The target was CyaY, an iron-sulfur cluster assembly protein from Pseudomonadota and the bacterial counterpart of frataxin. The site lay on its β-sheet and adjoining loops, where hydrophobic side chains sat among charged ones, and the binder was a nanobody. All structures and binding outcomes described here were predicted by computation, and none was measured experimentally.

Target sequence: MDDSEFNALAEQALARIDAALEACDADLDFELAPGGVLEIEFADRSKIIVNRHSIAKEIWVAARAGGFHFRWDGASWRDTRDNAELMEKLSTLASQQAGEAIVLR

Starting nanobody: ELQLVESGGGLVQAGGSLTVSCAASGRTDIFNGMGWSRQAPGKERELVAGISNDGRTNYADSVKGRFTISRDNAKNTLYLQMNSLKPEDTAMYYCAAGYFDLEPPGLSALILYWGQGTQVTVSG

Predicted starting complex, target first:
Amino acid sequence: MDDSEFNALAEQALARIDAALEACDADLDFELAPGGVLEIEFADRSKIIVNRHSIAKEIWVAARAGGFHFRWDGASWRDTRDNAELMEKLSTLASQQAGEAIVLR
Amino acid sequence: ELQLVESGGGLVQAGGSLTVSCAASGRTDIFNGMGWSRQAPGKERELVAGISNDGRTNYADSVKGRFTISRDNAKNTLYLQMNSLKPEDTAMYYCAAGYFDLEPPGLSALILYWGQGTQVTVSG
């Protein structure tokens, strides 16, 4: 995967996450900054950060629970440790920090 | 709000040791970790050590084996023990709090709070 291909896939992923947050009923503040860093803020001031690691060709998600890395497998973004799908993992992390069920699809 | 105040910097001879401290006041439970960055004259700030809430640590290659990060949760204090100091370790050392990626081999962070820094000068 070259840099151009990675950036296109990563931008699509960030756009999907942004759209899912827009559609979400939960009380979340979020901002997609220039440079492609997405910050999600919860009511308790904790955050989830979604960023890109261009050299590693990964999406990085940082949450209270820890740091998570995702790679494109040709069809989806998969957690490099447990193979979980990106939107499913984000939903789990967001639910933990919100204290209520949050589904990002 | 979070305030970070560093102390313990100073002048030390090459080969010597020094410990810098960071007193944190406010909430640290909303972040996943804390760490130390440094800025040498004429250089960009670089992350040298991080520690996660669960106690995992990682270090920049330039300091591995010489520096040890630790925290005392009862005192809400972060430490950096620096051994075998070299002139190139001369820098302003900043305490940092935020969201750290400490998965080997990586060491990176999105830092949300910085201290004012403490100067470490290694002569020789």
């Amino acid at each position: 995967m070259d840099d151009s291909e990675f950036n296109a896939l990563a931008e699509q992923a960030l756009a999907r996450i942004d759209a899912a947050l827009e559609a979400c009923d939960a009380d979340l503040d979020f901002e997609l900054a220039p440079g492609g860093v997405l910050e999600i803020e919860f009511a308790d001031r904790s955050k989830i950060i979604v960023n890109r690691h261009s050299i590693a060709k990964e999406i990085w998600v940082a949450a209270r629970a820890g740091g998570f890395h995702f790679r494109w497998d040709g069809a989806s973004w998969r957690d490099t440790r447990d193979n979980a799908e990106l939107m499913e993992k984000l939903s789990t992390l967001a639910s933990q920090q919100a204290g209520e069920a949050i589904v990002l699809r | 709000e979070l305030q970070l105040v560093e102390s313990g910097g100073g002048l030390v001879q090459a080969g010597g040791s020094l410990t810098v401290s960071c007193a944190a006041s406010g909430r640290t439970d909303i972040f996943n970790g804390m760490g130390w960055s440094r800025q040498a004259p004429g250089k960009e700030r670089e992350l040298v050590a991080g520690i996660s809430n669960d106690g995992r640590t990682n270090y920049a290659d330039s300091v591995k084996g010489r520096f040890t990060i630790s925290r005392d949760n009862a005192k809400n204090t972060l430490y950096l023990q620096m051994n075998s100091l070299k002139p190139e370790d001369t820098a302003m050392y900043y305490c940092a709090a935020g969201y750290f990626d400490l998965e080997p081999p990586g060491l990176s962070a999105l830092i949300l709070y910085w201290g004012q820094g403490t100067q470490v000068t290694v002569s020789g």

Residues are numbered sequentially along each chain, rather than by an antibody scheme. At the start, the nanobody's CDR3 loop lay across target residues Lys47, Ile49 and Trp60, while CDR1 met the target around Asp44 and Arg64. Each mutant was made from the best design so far and compared with it.

## Mutant 1: I30Y, F31E, Y99M

The combination of I30Y, F31E and Y99M was computed to be unfavorable. In CDR1, Ile30 had rested against target Arg45 and Ser46, and Phe31 had grazed Arg64. In CDR3, Tyr99 had hydrogen-bonded to the backbone of target Lys47 and packed against Lys47, Ile49, Ala62 and Ala63. Methionine cannot reproduce that hydroxyl, but the mutant could not be placed reliably, and no single mutation could be blamed.

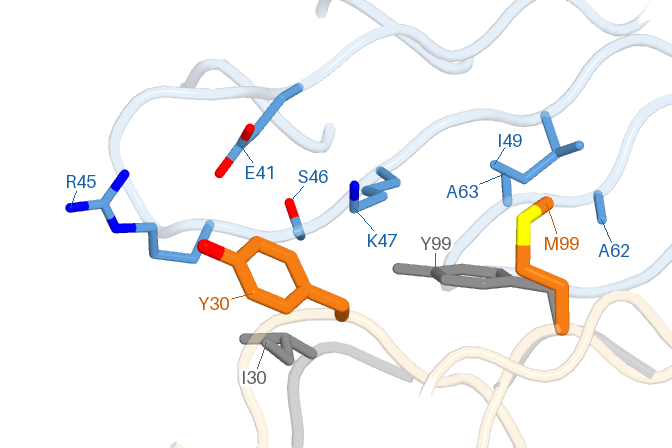
Y99M and I30Y laid onto the earlier pose near target Arg45, Lys47 and Ile49, with old side chains gray, new ones orange and target residues blue. Throughout, dashed lines are the polar contacts of just the one model drawn; some don't hold up in repeat predictions, and the text doesn't count them.

## Mutant 2: N32H

With N32H in CDR1, predicted affinity fell. Asn32 had formed a hydrogen bond to the backbone of target Ala63 and leaned on Arg64. The mutant's position was uncertain, but a bulkier imidazole ring may fit poorly where a small amide approached the main chain.

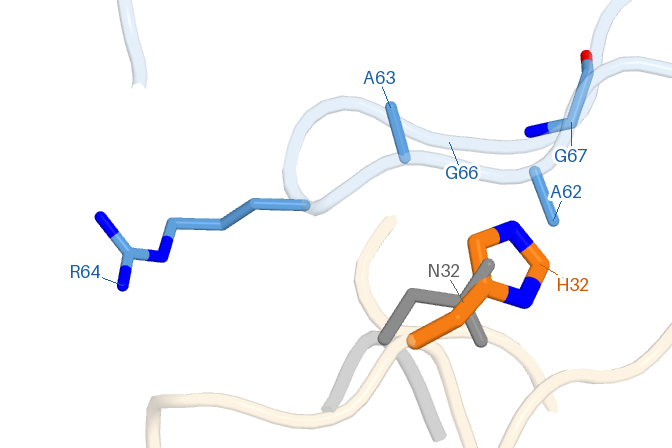
N32H beside target Ala63, Arg64 and Gly66.

## Mutant 3: Y99S, L110I

Pairing Y99S with L110I was predicted to be harmful. Both original CDR3 side chains had covered target Ile49, and no dependable binding mode emerged without them. Serine probably left part of that surface bare, while β-branched isoleucine may have altered the remaining fit.

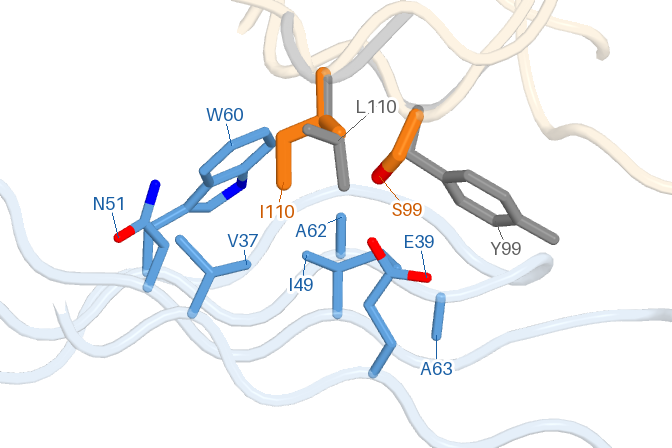
Y99S and L110I superimposed on the earlier pose, with target Ile49, Trp60 and Ala62.

## Mutant 4: I30Y, Y99F, D101N

Predicted affinity decreased with I30Y, Y99F and D101N. Asp101 in CDR3 had touched target Trp60 and hydrogen-bonded to His69. The mutant lost that residue's charge and the hydroxyl of binder Tyr99, and added bulk where Ile30 had met target Arg45 and Ser46. Any of these could have mattered, and the complex was too uncertain to distinguish them.

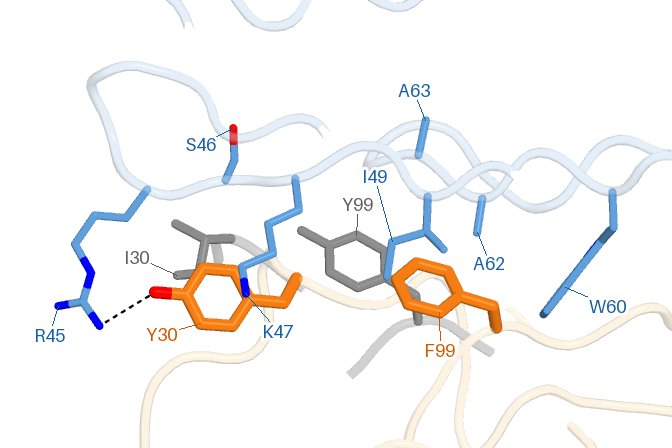
Y99F and I30Y with target Arg45, Ser46, Lys47 and Ile49.

## Mutant 5: Y99W, D101Y, S108Q

Together, Y99W, D101Y and S108Q were computed to be unfavorable. Binder Ser108 had only brushed target His53, but Tyr99 and Asp101 had already been seated against the sheet. Larger aromatic groups may have crowded those positions, although there was no trustworthy structure to show it.

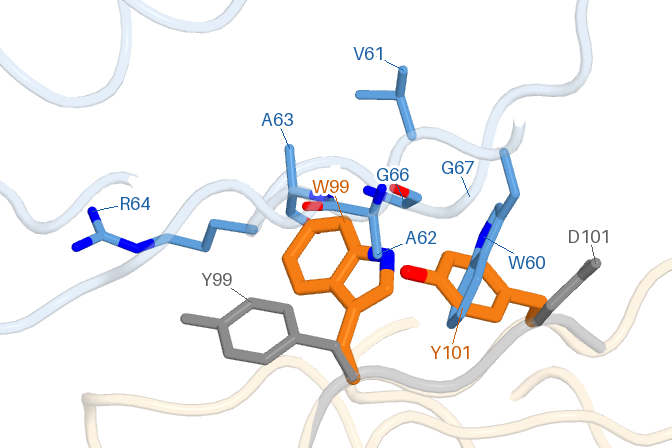
Y99W and D101Y laid onto the earlier pose near target Trp60, Ala62 and Gly67.

## Mutant 6: N32D, E103N

When N32D was combined with E103N, predicted affinity fell. Glu103 in CDR3 had formed a salt bridge with target Arg81, which neutral asparagine cannot make. Aspartate at binder position 32, in turn, lacks an amide to donate a hydrogen bond to the backbone of target Ala63. Either loss might explain why the mutant had no well-defined placement.

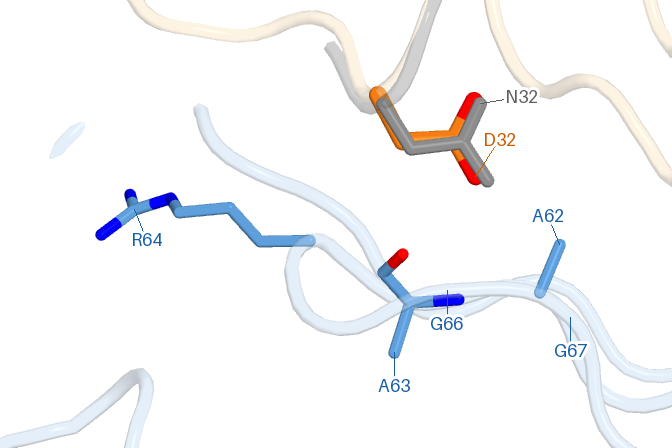
N32D superimposed on the earlier pose beside target Ala63 and Arg64.

## Mutant 7: S108R, A109G

Predicted affinity rose with S108R and A109G in CDR3. Whereas serine had scarcely reached target His53, arginine lay against it and formed a hydrogen bond. Binder position 109 stayed in marginal contact with target Trp60. Arginine's reach was a plausible cause, though the two mutations were not tested separately. Both were carried forward, and this mutant replaced the starting nanobody as the best design so far.

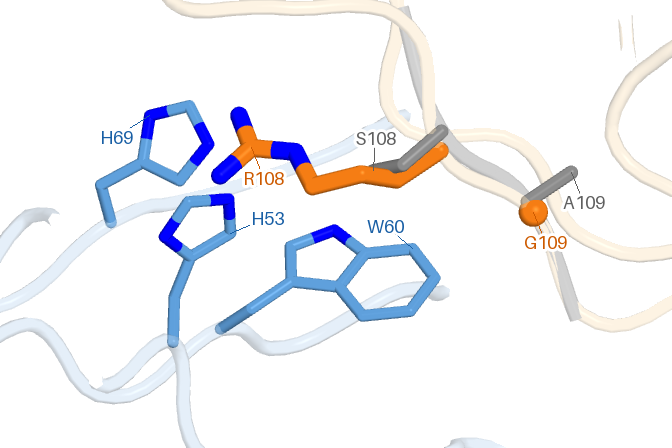
S108R and A109G with target His53, Trp60 and His69.

## Mutant 8: D101S, R108G, L110N

The set D101S, R108G and L110N was predicted to be harmful. It shortened the side chain that had bonded to target His69, removed the one that had reached His53, and substituted a polar amide for the leucine on target Ile49. The nanobody could no longer be positioned with confidence, perhaps because three CDR3 supports were disturbed at once.

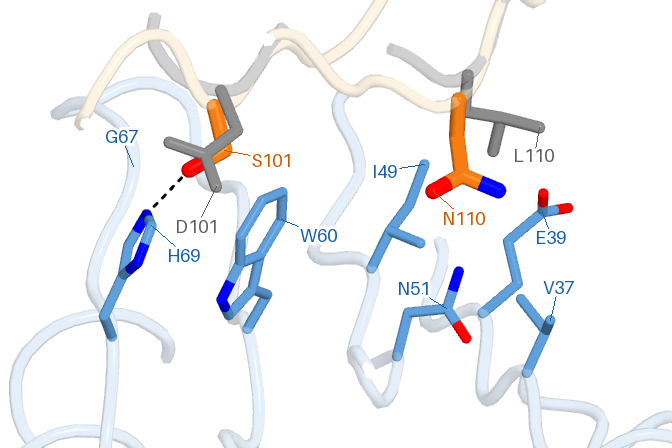
D101S and L110N near target Ile49, Trp60 and His69.

## Mutant 9: D29E, I30Q, R108Q

With D29E, I30Q and R108Q, predicted affinity decreased. Asp29 in CDR1 had made a backbone hydrogen bond to target Arg64, which Glu29 merely grazed. Likewise, binder Gln30 hardly met target Arg45 and Ser46, and binder Gln108 lost the hydrogen bond and packing at target His53. This loosening at three points probably accounted for the decline.

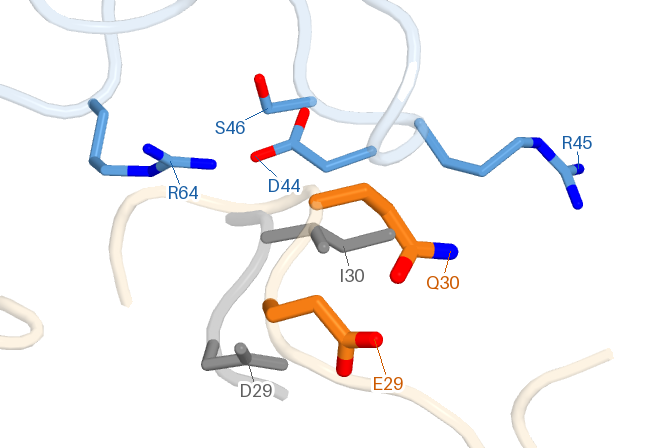
I30Q and D29E with target Arg45, Ser46 and Arg64.

## Mutant 10: I30N

On its own, I30N was computed to be unfavorable. Isoleucine had packed against target Arg45 and Ser46, while asparagine gave no reliable arrangement. Even polar residues offer carbon atoms for packing, and this design may have depended on a nonpolar group resting there.

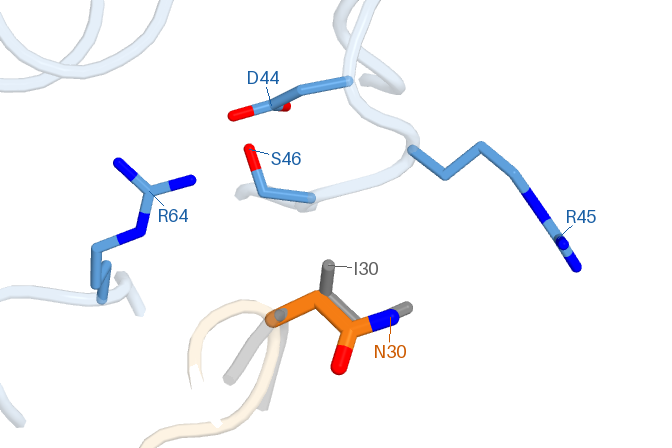
I30N beside target Asp44, Arg45 and Ser46.

## Mutant 11: L110H

Predicted affinity increased with L110H in CDR3. Leucine had contacted only target Ile49; histidine kept that contact, added packing against Glu39 and Trp60, and hydrogen-bonded to Glu39. A flat, polar ring appeared to suit this border between hydrophobic and acidic surface.

Elsewhere, binder Arg108 gained a salt bridge with target Glu58 and contact with His69, and binder Asp101 reached target Gly67. Binder Arg27 lost its hydrogen bond to the backbone of target Asp44, while Arg56 in CDR2 no longer sat near the like charge of target Arg81. L110H joined S108R and A109G in the best design so far.

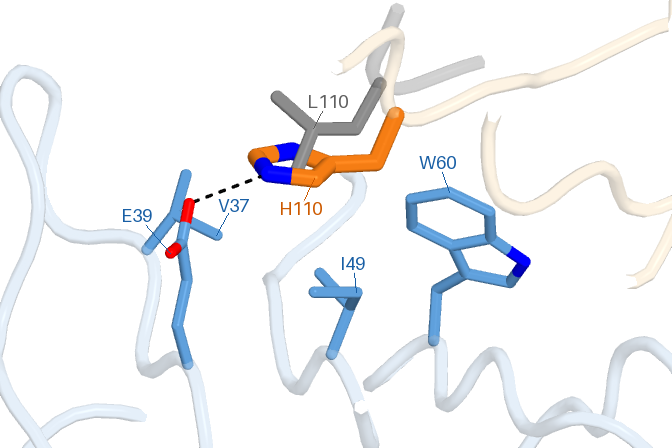
L110H among target Glu39, Ile49 and Trp60.

## Mutant 12: I30N, Y99H

Combining I30N with Y99H was predicted to be very harmful. The mutations replaced the CDR1 side chain on target Arg45 and Ser46 and the CDR3 side chain spanning target Lys47, Ile49, Ala62 and Ala63. No convincing complex resulted, possibly because both replacements offered less nonpolar surface.

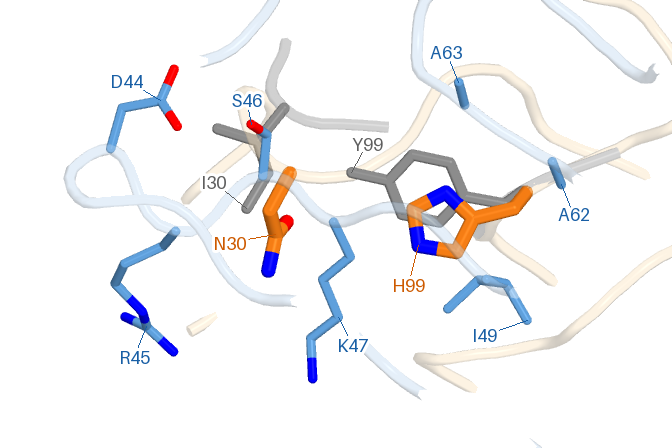
Y99H and I30N laid onto the earlier pose near target Ser46, Lys47 and Ala62.

## Mutant 13: Y99H

With Y99H alone, predicted affinity fell sharply, so a large loss did not require I30N. The binding geometry was again uncertain. Being shorter and more polar than tyrosine, histidine may have managed neither the hydrogen bond to the target's Lys47 backbone nor the surrounding packing.

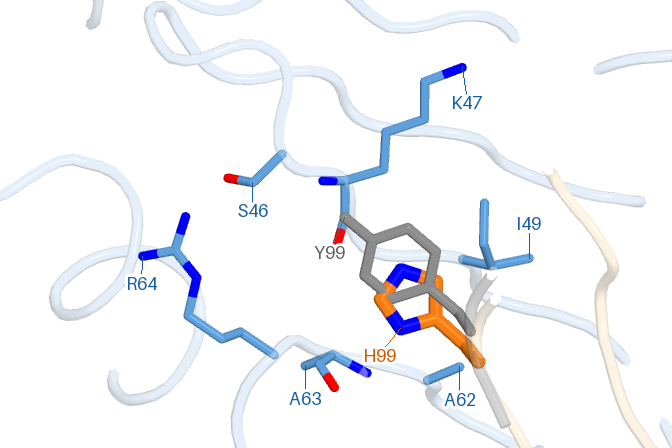
Y99H with target Lys47, Ile49, Ala62 and Ala63.

## Mutant 14: Y99L

Y99L was computed to be strongly unfavorable. Leucine still touched target Lys47 and Ala62, but gave up the backbone hydrogen bond and the contacts with Ile49 and Ala63. Binder His110 also lost its bond to target Glu39. Binder Arg27 regained its bond to target Asp44, which apparently did not compensate in this setting.

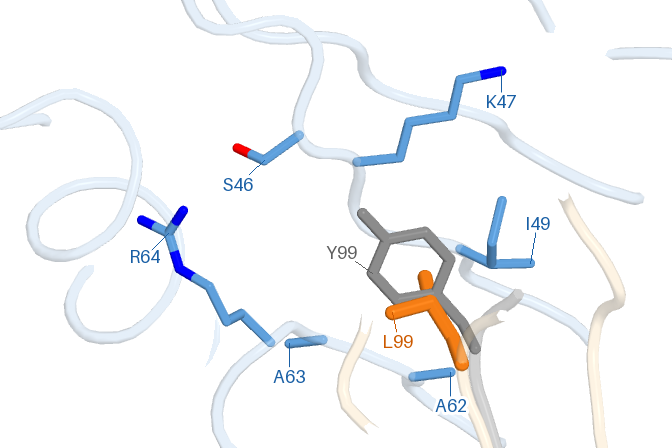
Y99L with target Lys47, Ile49, Ala62 and Ala63.

## Mutant 15: I30N, L112E

The pair I30N and L112E was predicted to be harmless, with no clear benefit. In CDR3, Glu112 preserved leucine's packing against target Lys47 and added a salt bridge to it, albeit near the negative charge of target Glu39. Binder Arg27 again bonded to target Asp44. However, binder Asn30 kept only the contact with target Ser46, and binder Tyr99 lost its packing against target Ala62 and Ala63. Gains and losses may have cancelled, and the mutant was not retained.

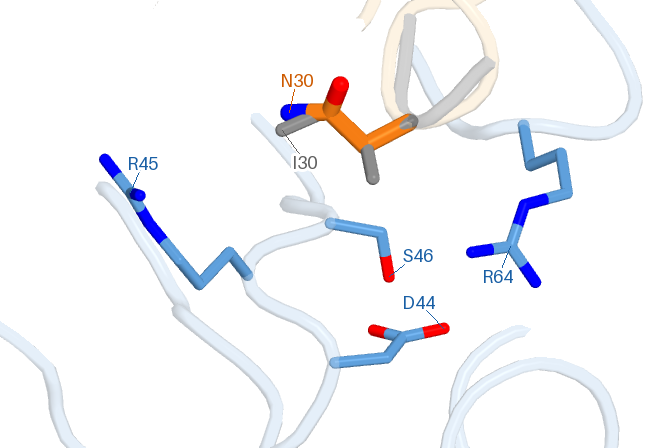
I30N near target Asp44, Arg45 and Ser46.

## Mutant 16: Y99L, D101N, L112E

With Y99L, D101N and L112E, predicted affinity rose. Binder Leu99 lacked tyrosine's hydrogen bond but nestled against target Lys47, Ala62 and Ala63. Binder Asp101 had by then been bonding to target Trp60 and His69; asparagine stayed against Trp60 and bonded instead to the backbone of Val61. Binder Glu112 again formed a salt bridge with target Lys47, close to Glu39.

Elsewhere, binder Arg27 recovered its bond to target Asp44, and binder Asn32 reached target Gly66. Binder Arg108 left target His53, Glu58 and His69, and binder Arg56 returned near target Arg81. Because Y99L alone had been predicted to be very harmful, one or both companions presumably offset or accommodated it. All three mutations were kept.

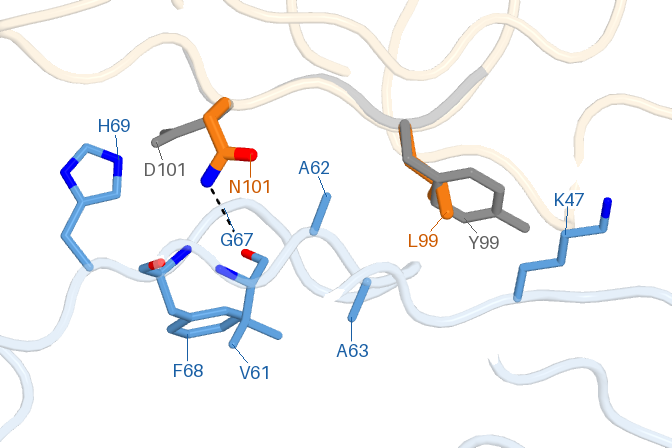
Y99L and D101N with target Lys47, Val61, Ala62 and His69.

## The final design

Mutant 16 was the best design overall, carrying Y99L, D101N, S108R, A109G, L110H and L112E. Its predicted binding was far more favorable than that of the starting nanobody, and its interface was modelled with moderate confidence.

Final sequence: ELQLVESGGGLVQAGGSLTVSCAASGRTDIFNGMGWSRQAPGKERELVAGISNDGRTNYADSVKGRFTISRDNAKNTLYLQMNSLKPEDTAMYYCAAGLFNLEPPGLRGHIEYWGQGTQVTVSG

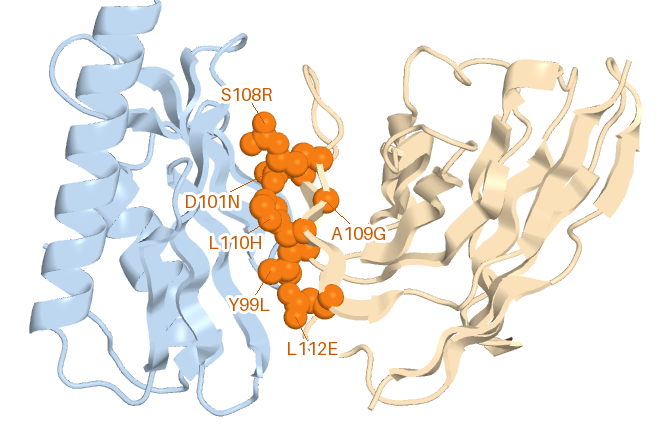
The whole final complex, with the target pale blue, the binder pale orange and side chains that differ from the start as orange spheres.

## What the target wanted

The predictions favored a CDR3 that covered the target's Ile49, Trp60 and Ala62 while offering polar partners around them. Histidine at binder position 110 was the only gain isolated by a single mutation, although it finally retained just its contact with target Ile49. Position 108 favored a long hydrogen-bond donor, introduced alongside Gly109: arginine ended against target Trp60, bonded to Asn51 and the backbone of Arg52. Glutamates at binder positions 103 and 112 paired with target Arg81 and Lys47, respectively.

Binder position 99 favored substantial nonpolar packing, from tyrosine or, only in the company of Asn101 and Glu112, leucine. In CDR1, the predictions favored keeping nonpolar Ile30 and the small amide of Asn32. They argued against histidine at 32 or 99, against a polar residue at 30 without compensation, and against trimming or enlarging several CDR3 contact residues at once.